The target is an acyl carrier protein from Pseudonocardiaceae.

Target sequence: MSTIKDRLAELLHDDFGIPRAELAANGTFEELDVDSLVLVELALKIKKEWGVLLAEGELEPTHTLDDAAALVGARAKGVAV

Starting antibody Fv, with heavy (HC) and light (LC) chains each numbered sequentially: VH: QVQLQESGPGLVAPSQSLSITCTVSGFSLTSSIVNWVRQPPGKGLEWLGMIWRAGSTTYNSALKSRLSISKDNSKSQVFLKMNSLHTDDTARYYCARNKLDRLDYWGQGTTLTVSS VL: DIVLTQSPASLSASVGETVTITCRASGNINKRLAWYQQKQGKSPQLLVYYADKLADGVPSRFSGSGSGTQYSLKINSLQPDDFGSYYCQHAPMGIATFGGGTKLEIK

A model of the two together, with the target as the first chain:
Amino acid sequence: MSTIKDRLAELLHDDFGIPRAELAANGTFEELDVDSLVLVELALKIKKEWGVLLAEGELEPTHTLDDAAALVGARAKGVAV
Amino acid sequence: QVQLQESGPGLVAPSQSLSITCTVSGFSLTSSIVNWVRQPPGKGLEWLGMIWRAGSTTYNSALKSRLSISKDNSKSQVFLKMNSLHTDDTARYYCARNKLDRLDYWGQGTTLTVSS
Amino acid sequence: DIVLTQSPASLSASVGETVTITCRASGNINKRLAWYQQKQGKSPQLLVYYADKLADGVPSRFSGSGSGTQYSLKINSLQPDDFGSYYCQHAPMGIATFGGGTKLEIK
Repeated sequence: MSTIKDRLAELLHDDFGIPRAELAANGTFEELDVDSLVLVELALKIKKEWGVLLAEGELEPTHTLDDAAALVGARAKGVAV
Repeated sequence: QVQLQESGPGLVAPSQSLSITCTVSGFSLTSSIVNWVRQPPGKGLEWLGMIWRAGSTTYNSALKSRLSISKDNSKSQVFLKMNSLHTDDTARYYCARNKLDRLDYWGQGTTLTVSS
Repeated sequence: DIVLTQSPASLSASVGETVTITCRASGNINKRLAWYQQKQGKSPQLLVYYADKLADGVPSRFSGSGSGTQYSLKINSLQPDDFGSYYCQHAPMGIATFGGGTKLEIK
């Protein structure tokens, strides 16, 4: 069963070309060379995938994949499956 | 002050191997991506490859079989190795820091001449 | 793989003129395009990123524009220091490619 973190890593790999080893190294988005423009695109993919709406600034370059997964998970739990 | 500086052998015979070193300062290789780019005399820029923060590499597919990029984070050095040199590899070789979708700082370049 | 085609390959212009250089991508690159200036004998320097954002210290007479597959660099009121070669670049995370370049010569 894939985690939200695993699925976010797949989106970054498939759509933005970030190597899987870099994603597994648990760096910040800034350390992955992901800026706020790429994070806006990621937020759109999160909406499509989980129906979760993230406001501008909720995902920041200083966040990690763990941070993003926690945010998505918290918001998805607030929406009944 | 961000700086990159390339150093290499200058002149190499065909069929031999090349090793060029990029020494960086003012930023850490543990949080940055570095690219290699070359420019044959009188011609345009050709991307060779890059090395990521955790050591992942990607290469120009046309040259992949002959290229290897590595780094030493503690020495602030990035290495370009190229095997099986031919005269068409004569060029100025640059390293450049990657910031997102752009190369914001470039070294001065080092010239490689491949000649018998 | 994205291919970038620059035009023209070369042009001559006078100080004070306005010129436009174009870069066509073989597929949609969503404004992920940078422009570089290379003066004779020097390293390239970043001018524009994300298609239309000026790098630090770049004069406002330079401007980038475009979307999708069509992009342009415009230089208003050419100065003597603007002559050299110009390259567009698409560098999605993982792969980079350059356009063939445009040589801008003084008339």

Every structure and effect described here comes from a computational prediction of the interface, not from measurement.

## Round 1: LC G94F

LC G94F gives a predicted loss against the starting design, which remains the reference. Gly94, in CDR-L3, only grazes target Gly17. Phenylalanine packs against target Gly17 and Pro19, while neighbouring LC Met93 loses contact with target Val38. The added surface does not pay off, perhaps because the loop relies on glycine's small size or backbone freedom.

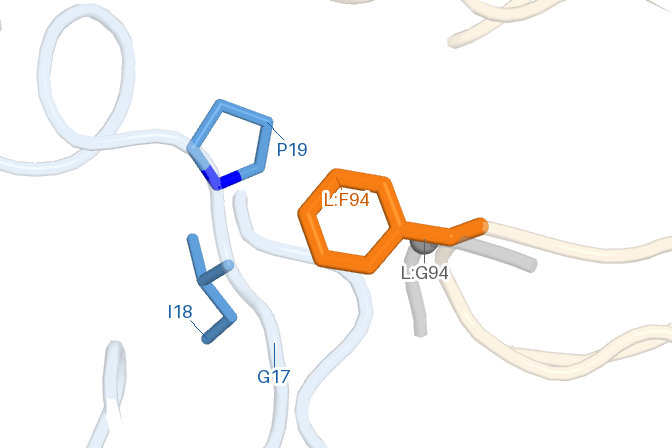
LC G94F beside target Gly17, Ile18 and Pro19, with the old side chain in gray, the new one in orange and target residues in blue. In every panel, a dashed line is a polar contact in that particular model; the text follows the consensus of the predictions, so the two can differ.

## Round 2: HC W52R

Predicted affinity is far lower with HC W52R. In the reference, this CDR-H2 tryptophan rests on target Ile18, Pro19 and Glu22; with arginine, the complex cannot be modelled with confidence. Although the target is acidic, a flexible cation is probably a poor substitute for a broad ring on this partly nonpolar patch.

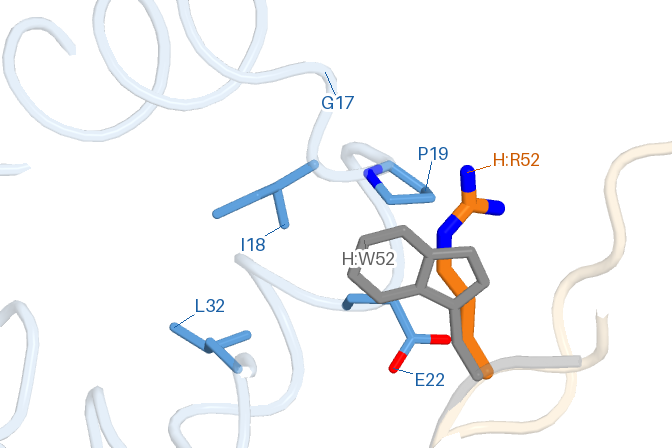
HC W52R overlaid on the reference pose, near target Ile18, Pro19, Glu22 and Leu32.

## Round 3: LC A91K

LC A91K brings a predicted gain and becomes the reference. Alanine at this CDR-L3 position has no consistent contact with the target, whereas lysine reaches target Asp33 and forms a salt bridge. The benefit likely comes from pairing that carboxylate with a positive charge without giving up an existing interaction.

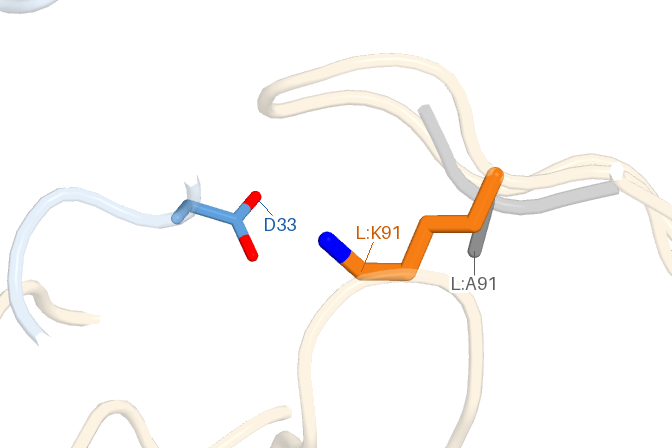
LC A91K and target Asp33, with the previous binder overlaid on the variant's pose.

## Round 4: HC R53Q

With HC R53Q, predicted affinity is lower, and the mutation is dropped. Arg53 in CDR-H2 packs on target Ala25 and Glu31, hydrogen bonds to the Ala25 backbone, and uses its own backbone to bond to target Glu22. Glutamine replaces these with a hydrogen bond to the Glu31 backbone, and LC Met93 loses target Val38. The shorter side chain seems to cover too little of this surface.

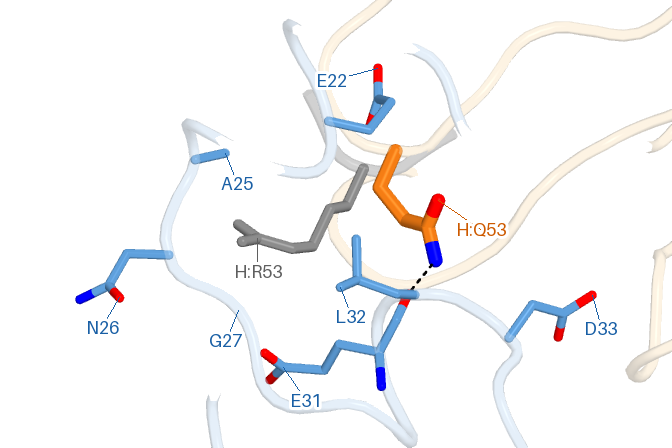
HC R53Q among target Glu22, Ala25, Gly27, Glu31 and Leu32.

## Round 5: LC R32Y

The result for LC R32Y is a predicted loss, so arginine stays. In the reference, Arg32 of CDR-L1 forms a salt bridge with target Asp35 and packs against target Leu37. Tyrosine does neither and merely brushes target Glu41. A long, positively charged side chain appears better suited to this acidic part of the site than a neutral ring.

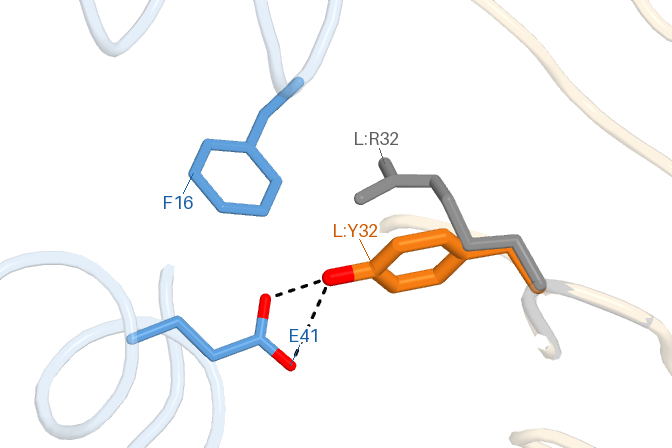
LC R32Y near target Phe16 and Glu41, with the previous binder overlaid on the variant's pose.

## Round 6: HC R53F

HC R53F raises predicted affinity and joins LC A91K in the reference. Phenylalanine gives up arginine's hydrogen bond to target Ala25, but keeps the backbone bond to Glu22 and lies across target Glu22, Ala25, Gly27, Glu31 and Leu32. Elsewhere, HC Ser31 gains contact with target Glu31, LC Met93 loses target Val38, and HC Asp101 comes close to the like charge of target Asp35. Taken with the glutamine result, this suggests that broad packing matters more at HC 53 than side-chain hydrogen bonding.

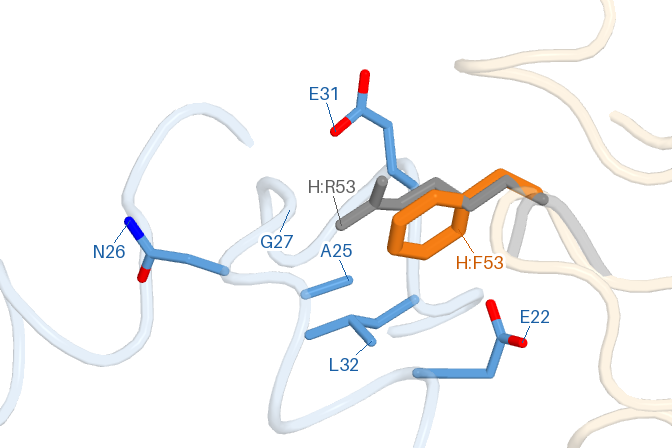
HC R53F with target Glu22, Ala25, Gly27, Glu31 and Leu32.

## Round 7: LC G94I

Predicted affinity falls with LC G94I, and glycine is retained. Gly94 now lightly touches target Asp33, while isoleucine packs on target Gly17. LC Met93 gains target Val34 and Val38, but LC Tyr50 loses its hydrogen bond and packing with target Asp35. As with phenylalanine, bulk here may shift the light chain's fit at a cost that exceeds the new packing.

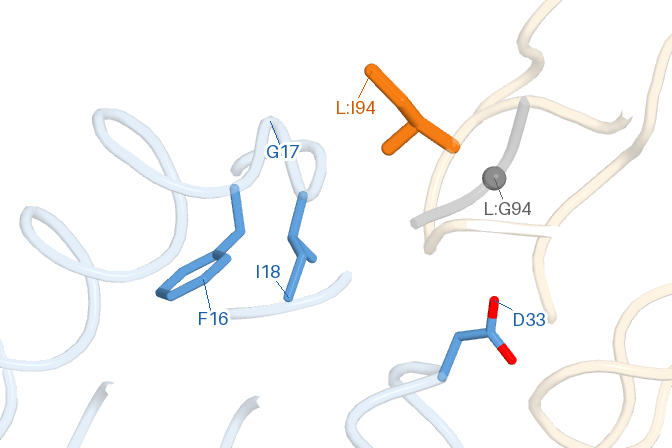
LC G94I near target Phe16, Gly17, Ile18 and Asp33.

## Round 8: HC S56K

HC S56K causes a large predicted loss. Ser56 of CDR-H2 sits against target Pro19 and Glu22, and hydrogen bonds to Glu22 through both backbone and side chain. The lysine variant yields no reliable model of the complex. Charge complementarity apparently cannot replace the close fit of a small hydroxyl group.

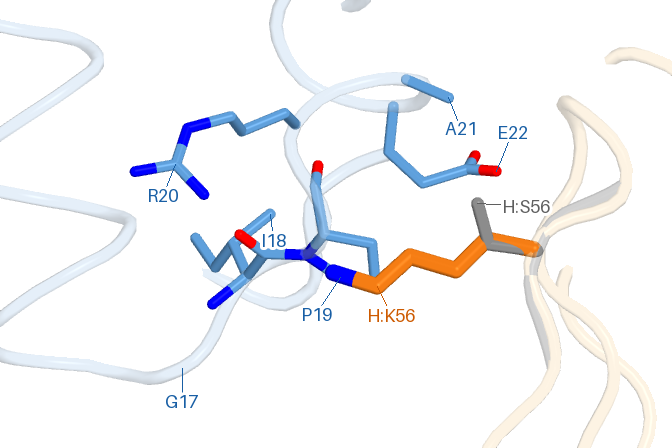
HC S56K overlaid on the reference pose, beside target Pro19, Ala21 and Glu22.

## Round 9: HC S31M

A predicted loss follows HC S31M, which is set aside. Serine and methionine at this CDR-H1 position both pack on target Glu31, so the longer side chain finds no new partner. LC Tyr50 loses its packing on target Asp35, though HC Asp101 also moves away from that like charge. These mixed changes do not clearly explain the result.

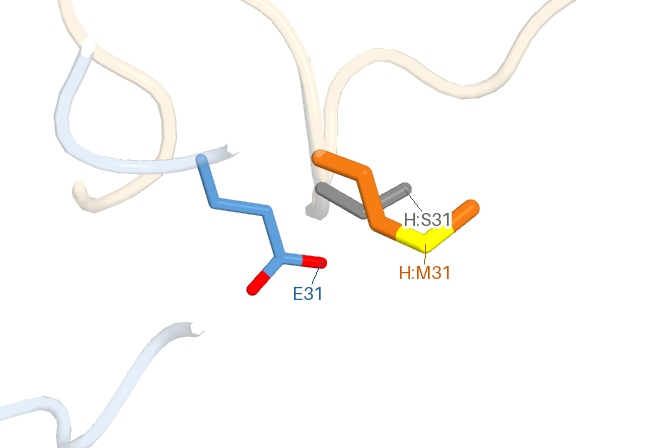
HC S31M next to target Glu31.

## Round 10: HC S31K

HC S31K leaves predicted affinity essentially unchanged, and the reference keeps serine. Lysine packs on target Glu31 without forming a salt bridge, so proximity to an acid is no guarantee of an ion pair. HC Asp101 and LC Tyr50 change just as they do with methionine, and the contacts do not reveal why the two mutations fare differently.

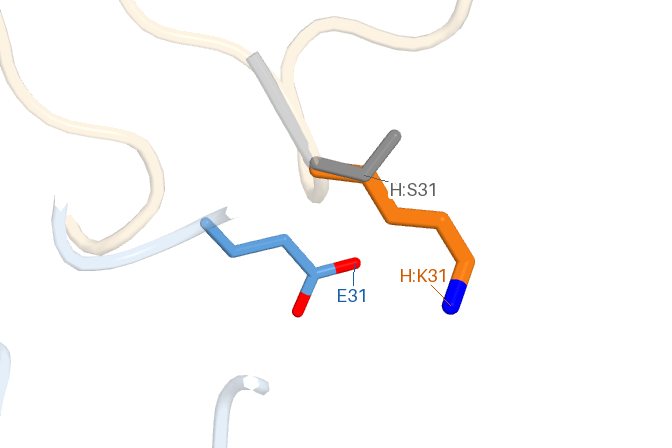
HC S31K next to target Glu31.

## Round 11: HC I33N

Predicted affinity is higher with HC I33N, which is carried forward. Isoleucine in CDR-H1 packs against target Asp33, placing a nonpolar group beside a charged residue. Asparagine instead hydrogen bonds to the backbone of target Glu31. The better polar match probably outweighs the accompanying loss of the backbone bond from HC Phe53 to target Glu22.

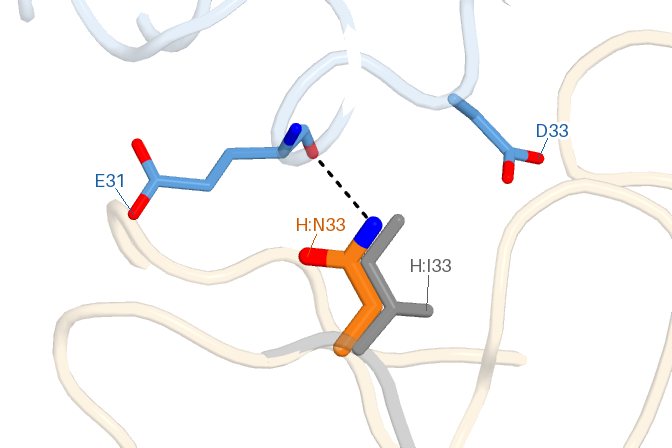
HC I33N with target Glu31 and Asp33.

## Round 12: HC F53D

HC F53D produces a large predicted loss. The ring that spans target Glu22, Ala25, Gly27, Glu31 and Leu32 is gone, and no dependable binding pose emerges. Aspartate likely fails on two counts: it is too short to cover the patch, and it brings negative charge toward the target's glutamates.

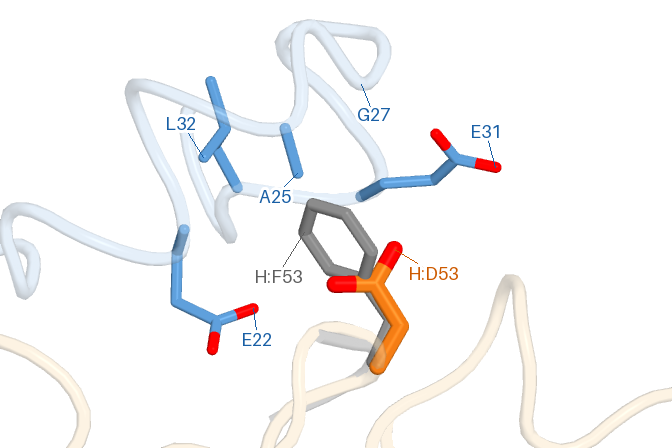
HC F53D overlaid on the reference pose, among target Glu22, Ala25, Gly27, Glu31 and Leu32.

## Round 13: LC N30L

LC N30L makes no appreciable difference to predicted affinity and is not adopted. Asn30 in CDR-L1 skims target Leu37, and leucine makes only glancing contact with target Leu37 and Glu41. The position seems too peripheral for added hydrophobicity to help.

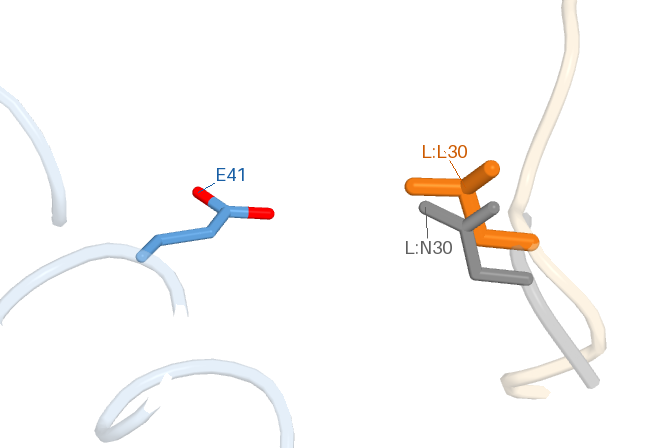
LC N30L near target Glu41.

## Round 14: HC L100A

With HC L100A comes a predicted loss, so leucine is kept. Leu100 of CDR-H3 packs against target Glu30, Asp33 and Asp35, whereas alanine hardly reaches Glu30 and Asp33 and no longer meets Asp35. Acidic residues also offer carbon and backbone surface, and leucine probably supplies the volume needed to fit against it.

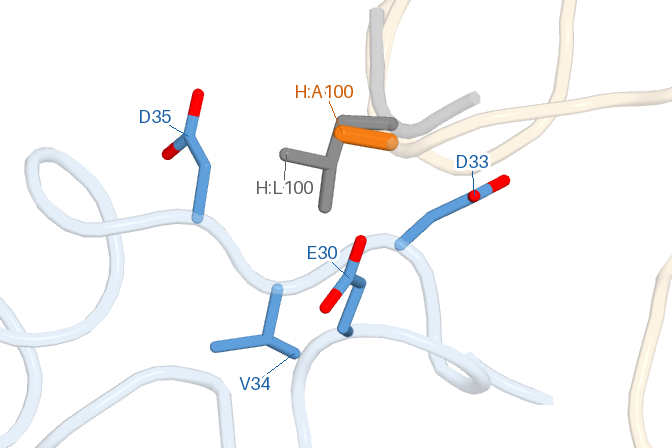
HC L100A with target Glu30, Asp33, Val34 and Asp35.

## Round 15: HC A54I

Predicted affinity drops sharply with HC A54I. Ala54 in CDR-H2 packs on target Glu22 and hydrogen bonds to it through the backbone. With isoleucine, the binder's placement becomes uncertain. A branched side chain may crowd the target helix and keep the loop's backbone from approaching Glu22.

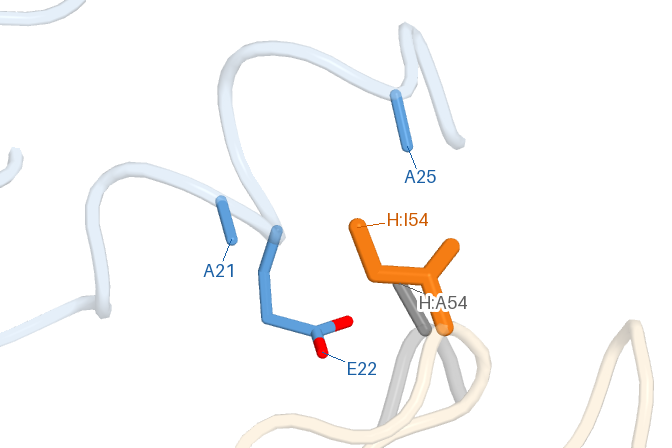
HC A54I overlaid on the reference pose, beside target Ala21, Glu22 and Ala25.

## Round 16: HC N33S

HC N33S leads to a large predicted loss, and asparagine stays. Its hydrogen bond to the backbone of target Glu31 disappears, leaving serine in only faint contact with that residue. A new backbone bond from HC Leu100 to target Asp33 does not compensate. Considering isoleucine as well, the position appears to need both polarity and sufficient reach.

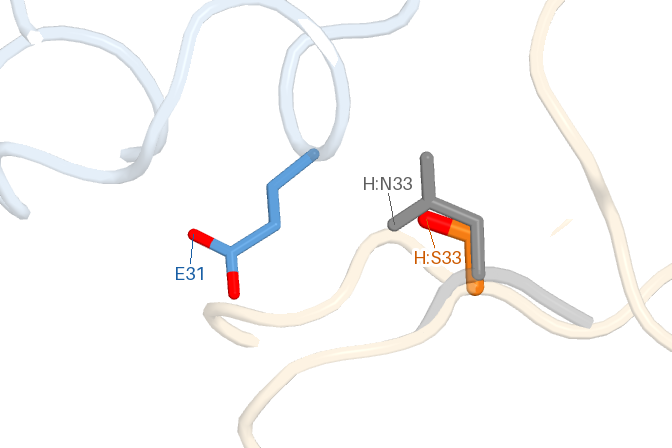
HC N33S next to target Glu31.

## Round 17: HC S56Y

For HC S56Y, predicted affinity is much lower. Serine packs on target Pro19 and Glu22 and hydrogen bonds to the latter, but the tyrosine variant has no convincing docked arrangement. Tyrosine retains a hydroxyl, yet holds it much farther from the backbone. Together with lysine, it points to a site with little room for a large side chain.

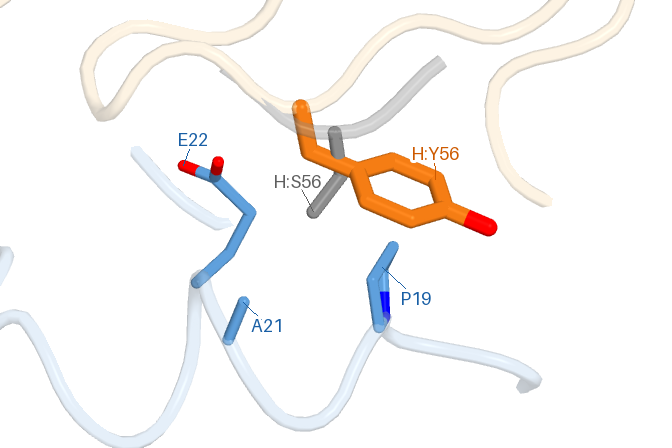
HC S56Y overlaid on the reference pose, beside target Pro19, Ala21 and Glu22.

## Round 18: LC P92F

LC P92F delivers a predicted gain and becomes the reference. Proline in CDR-L3 makes no lasting target contact, while phenylalanine packs on target Val38. Adjacent LC Met93 also gains packing on target Asp33 and Val34 and a backbone hydrogen bond to Asp33. Both the new hydrophobic contact and the release of proline's backbone constraint may contribute.

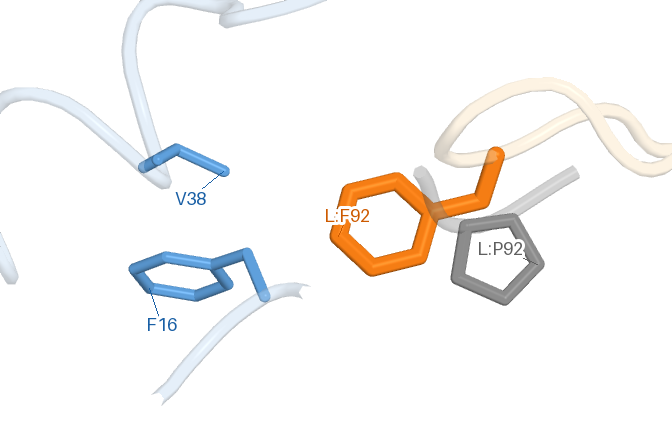
LC P92F with target Phe16 and Val38.

## What the target favors

The best design combines HC I33N + R53F with LC A91K + P92F. It shows a large predicted gain over the start, and its interface is modelled with confidence.

Final sequence: VH: QVQLQESGPGLVAPSQSLSITCTVSGFSLTSSNVNWVRQPPGKGLEWLGMIWFAGSTTYNSALKSRLSISKDNSKSQVFLKMNSLHTDDTARYYCARNKLDRLDYWGQGTTLTVSS VL: DIVLTQSPASLSASVGETVTITCRASGNINKRLAWYQQKQGKSPQLLVYYADKLADGVPSRFSGSGSGTQYSLKINSLQPDDFGSYYCQHKFMGIATFGGGTKLEIK

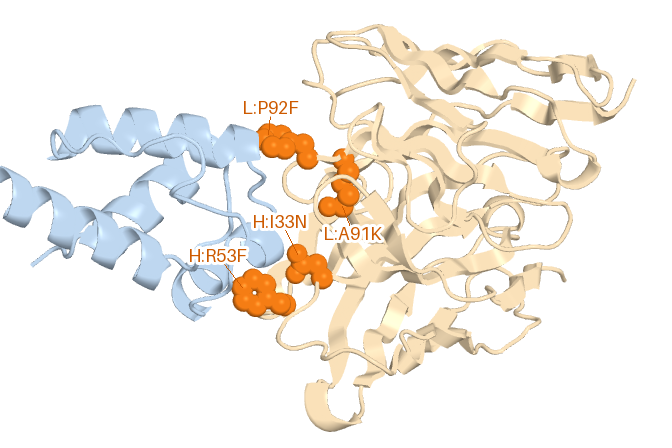
The whole final complex, with the target in pale blue, the binder in pale orange and side chains that differ from the start as orange spheres.

Around target Glu22, the predictions favor aromatic packing beside a compact turn. HC Trp52 covers target Ile18, Pro19, Glu22, Leu32 and Asp33, and HC Phe53 extends over target Ala25, Gly27 and Glu31. The small HC Ala54, Gly55 and Ser56 bring their backbones within hydrogen-bonding distance of Glu22.

Along the acidic stretch from target Glu30 to Asp35, they favor precisely placed polar groups. LC Lys91 pairs with target Asp33, LC Arg32 with Asp35, and HC Lys99 with Glu30, although Lys99 is untested by mutation. HC Asn33 bonds to the target Glu31 backbone and HC Asn98 to target Asp33, while HC Leu100 provides packing. Nearby, nonpolar side chains are preferred: LC Phe92 meets target Val38, and LC Met93 contacts target Phe16, Ile18, Val34 and Val38.

The predictions argue against bulk at HC 54, HC 56 and LC 94, against shortening HC Asn33 or Leu100, and against an acid at HC 53. The substitutions tried at HC 31 and LC 30 offer no benefit. Despite the target's acidity, added positive charge is favored only where it forms a salt bridge without displacing an aromatic contact or a close hydrogen bond.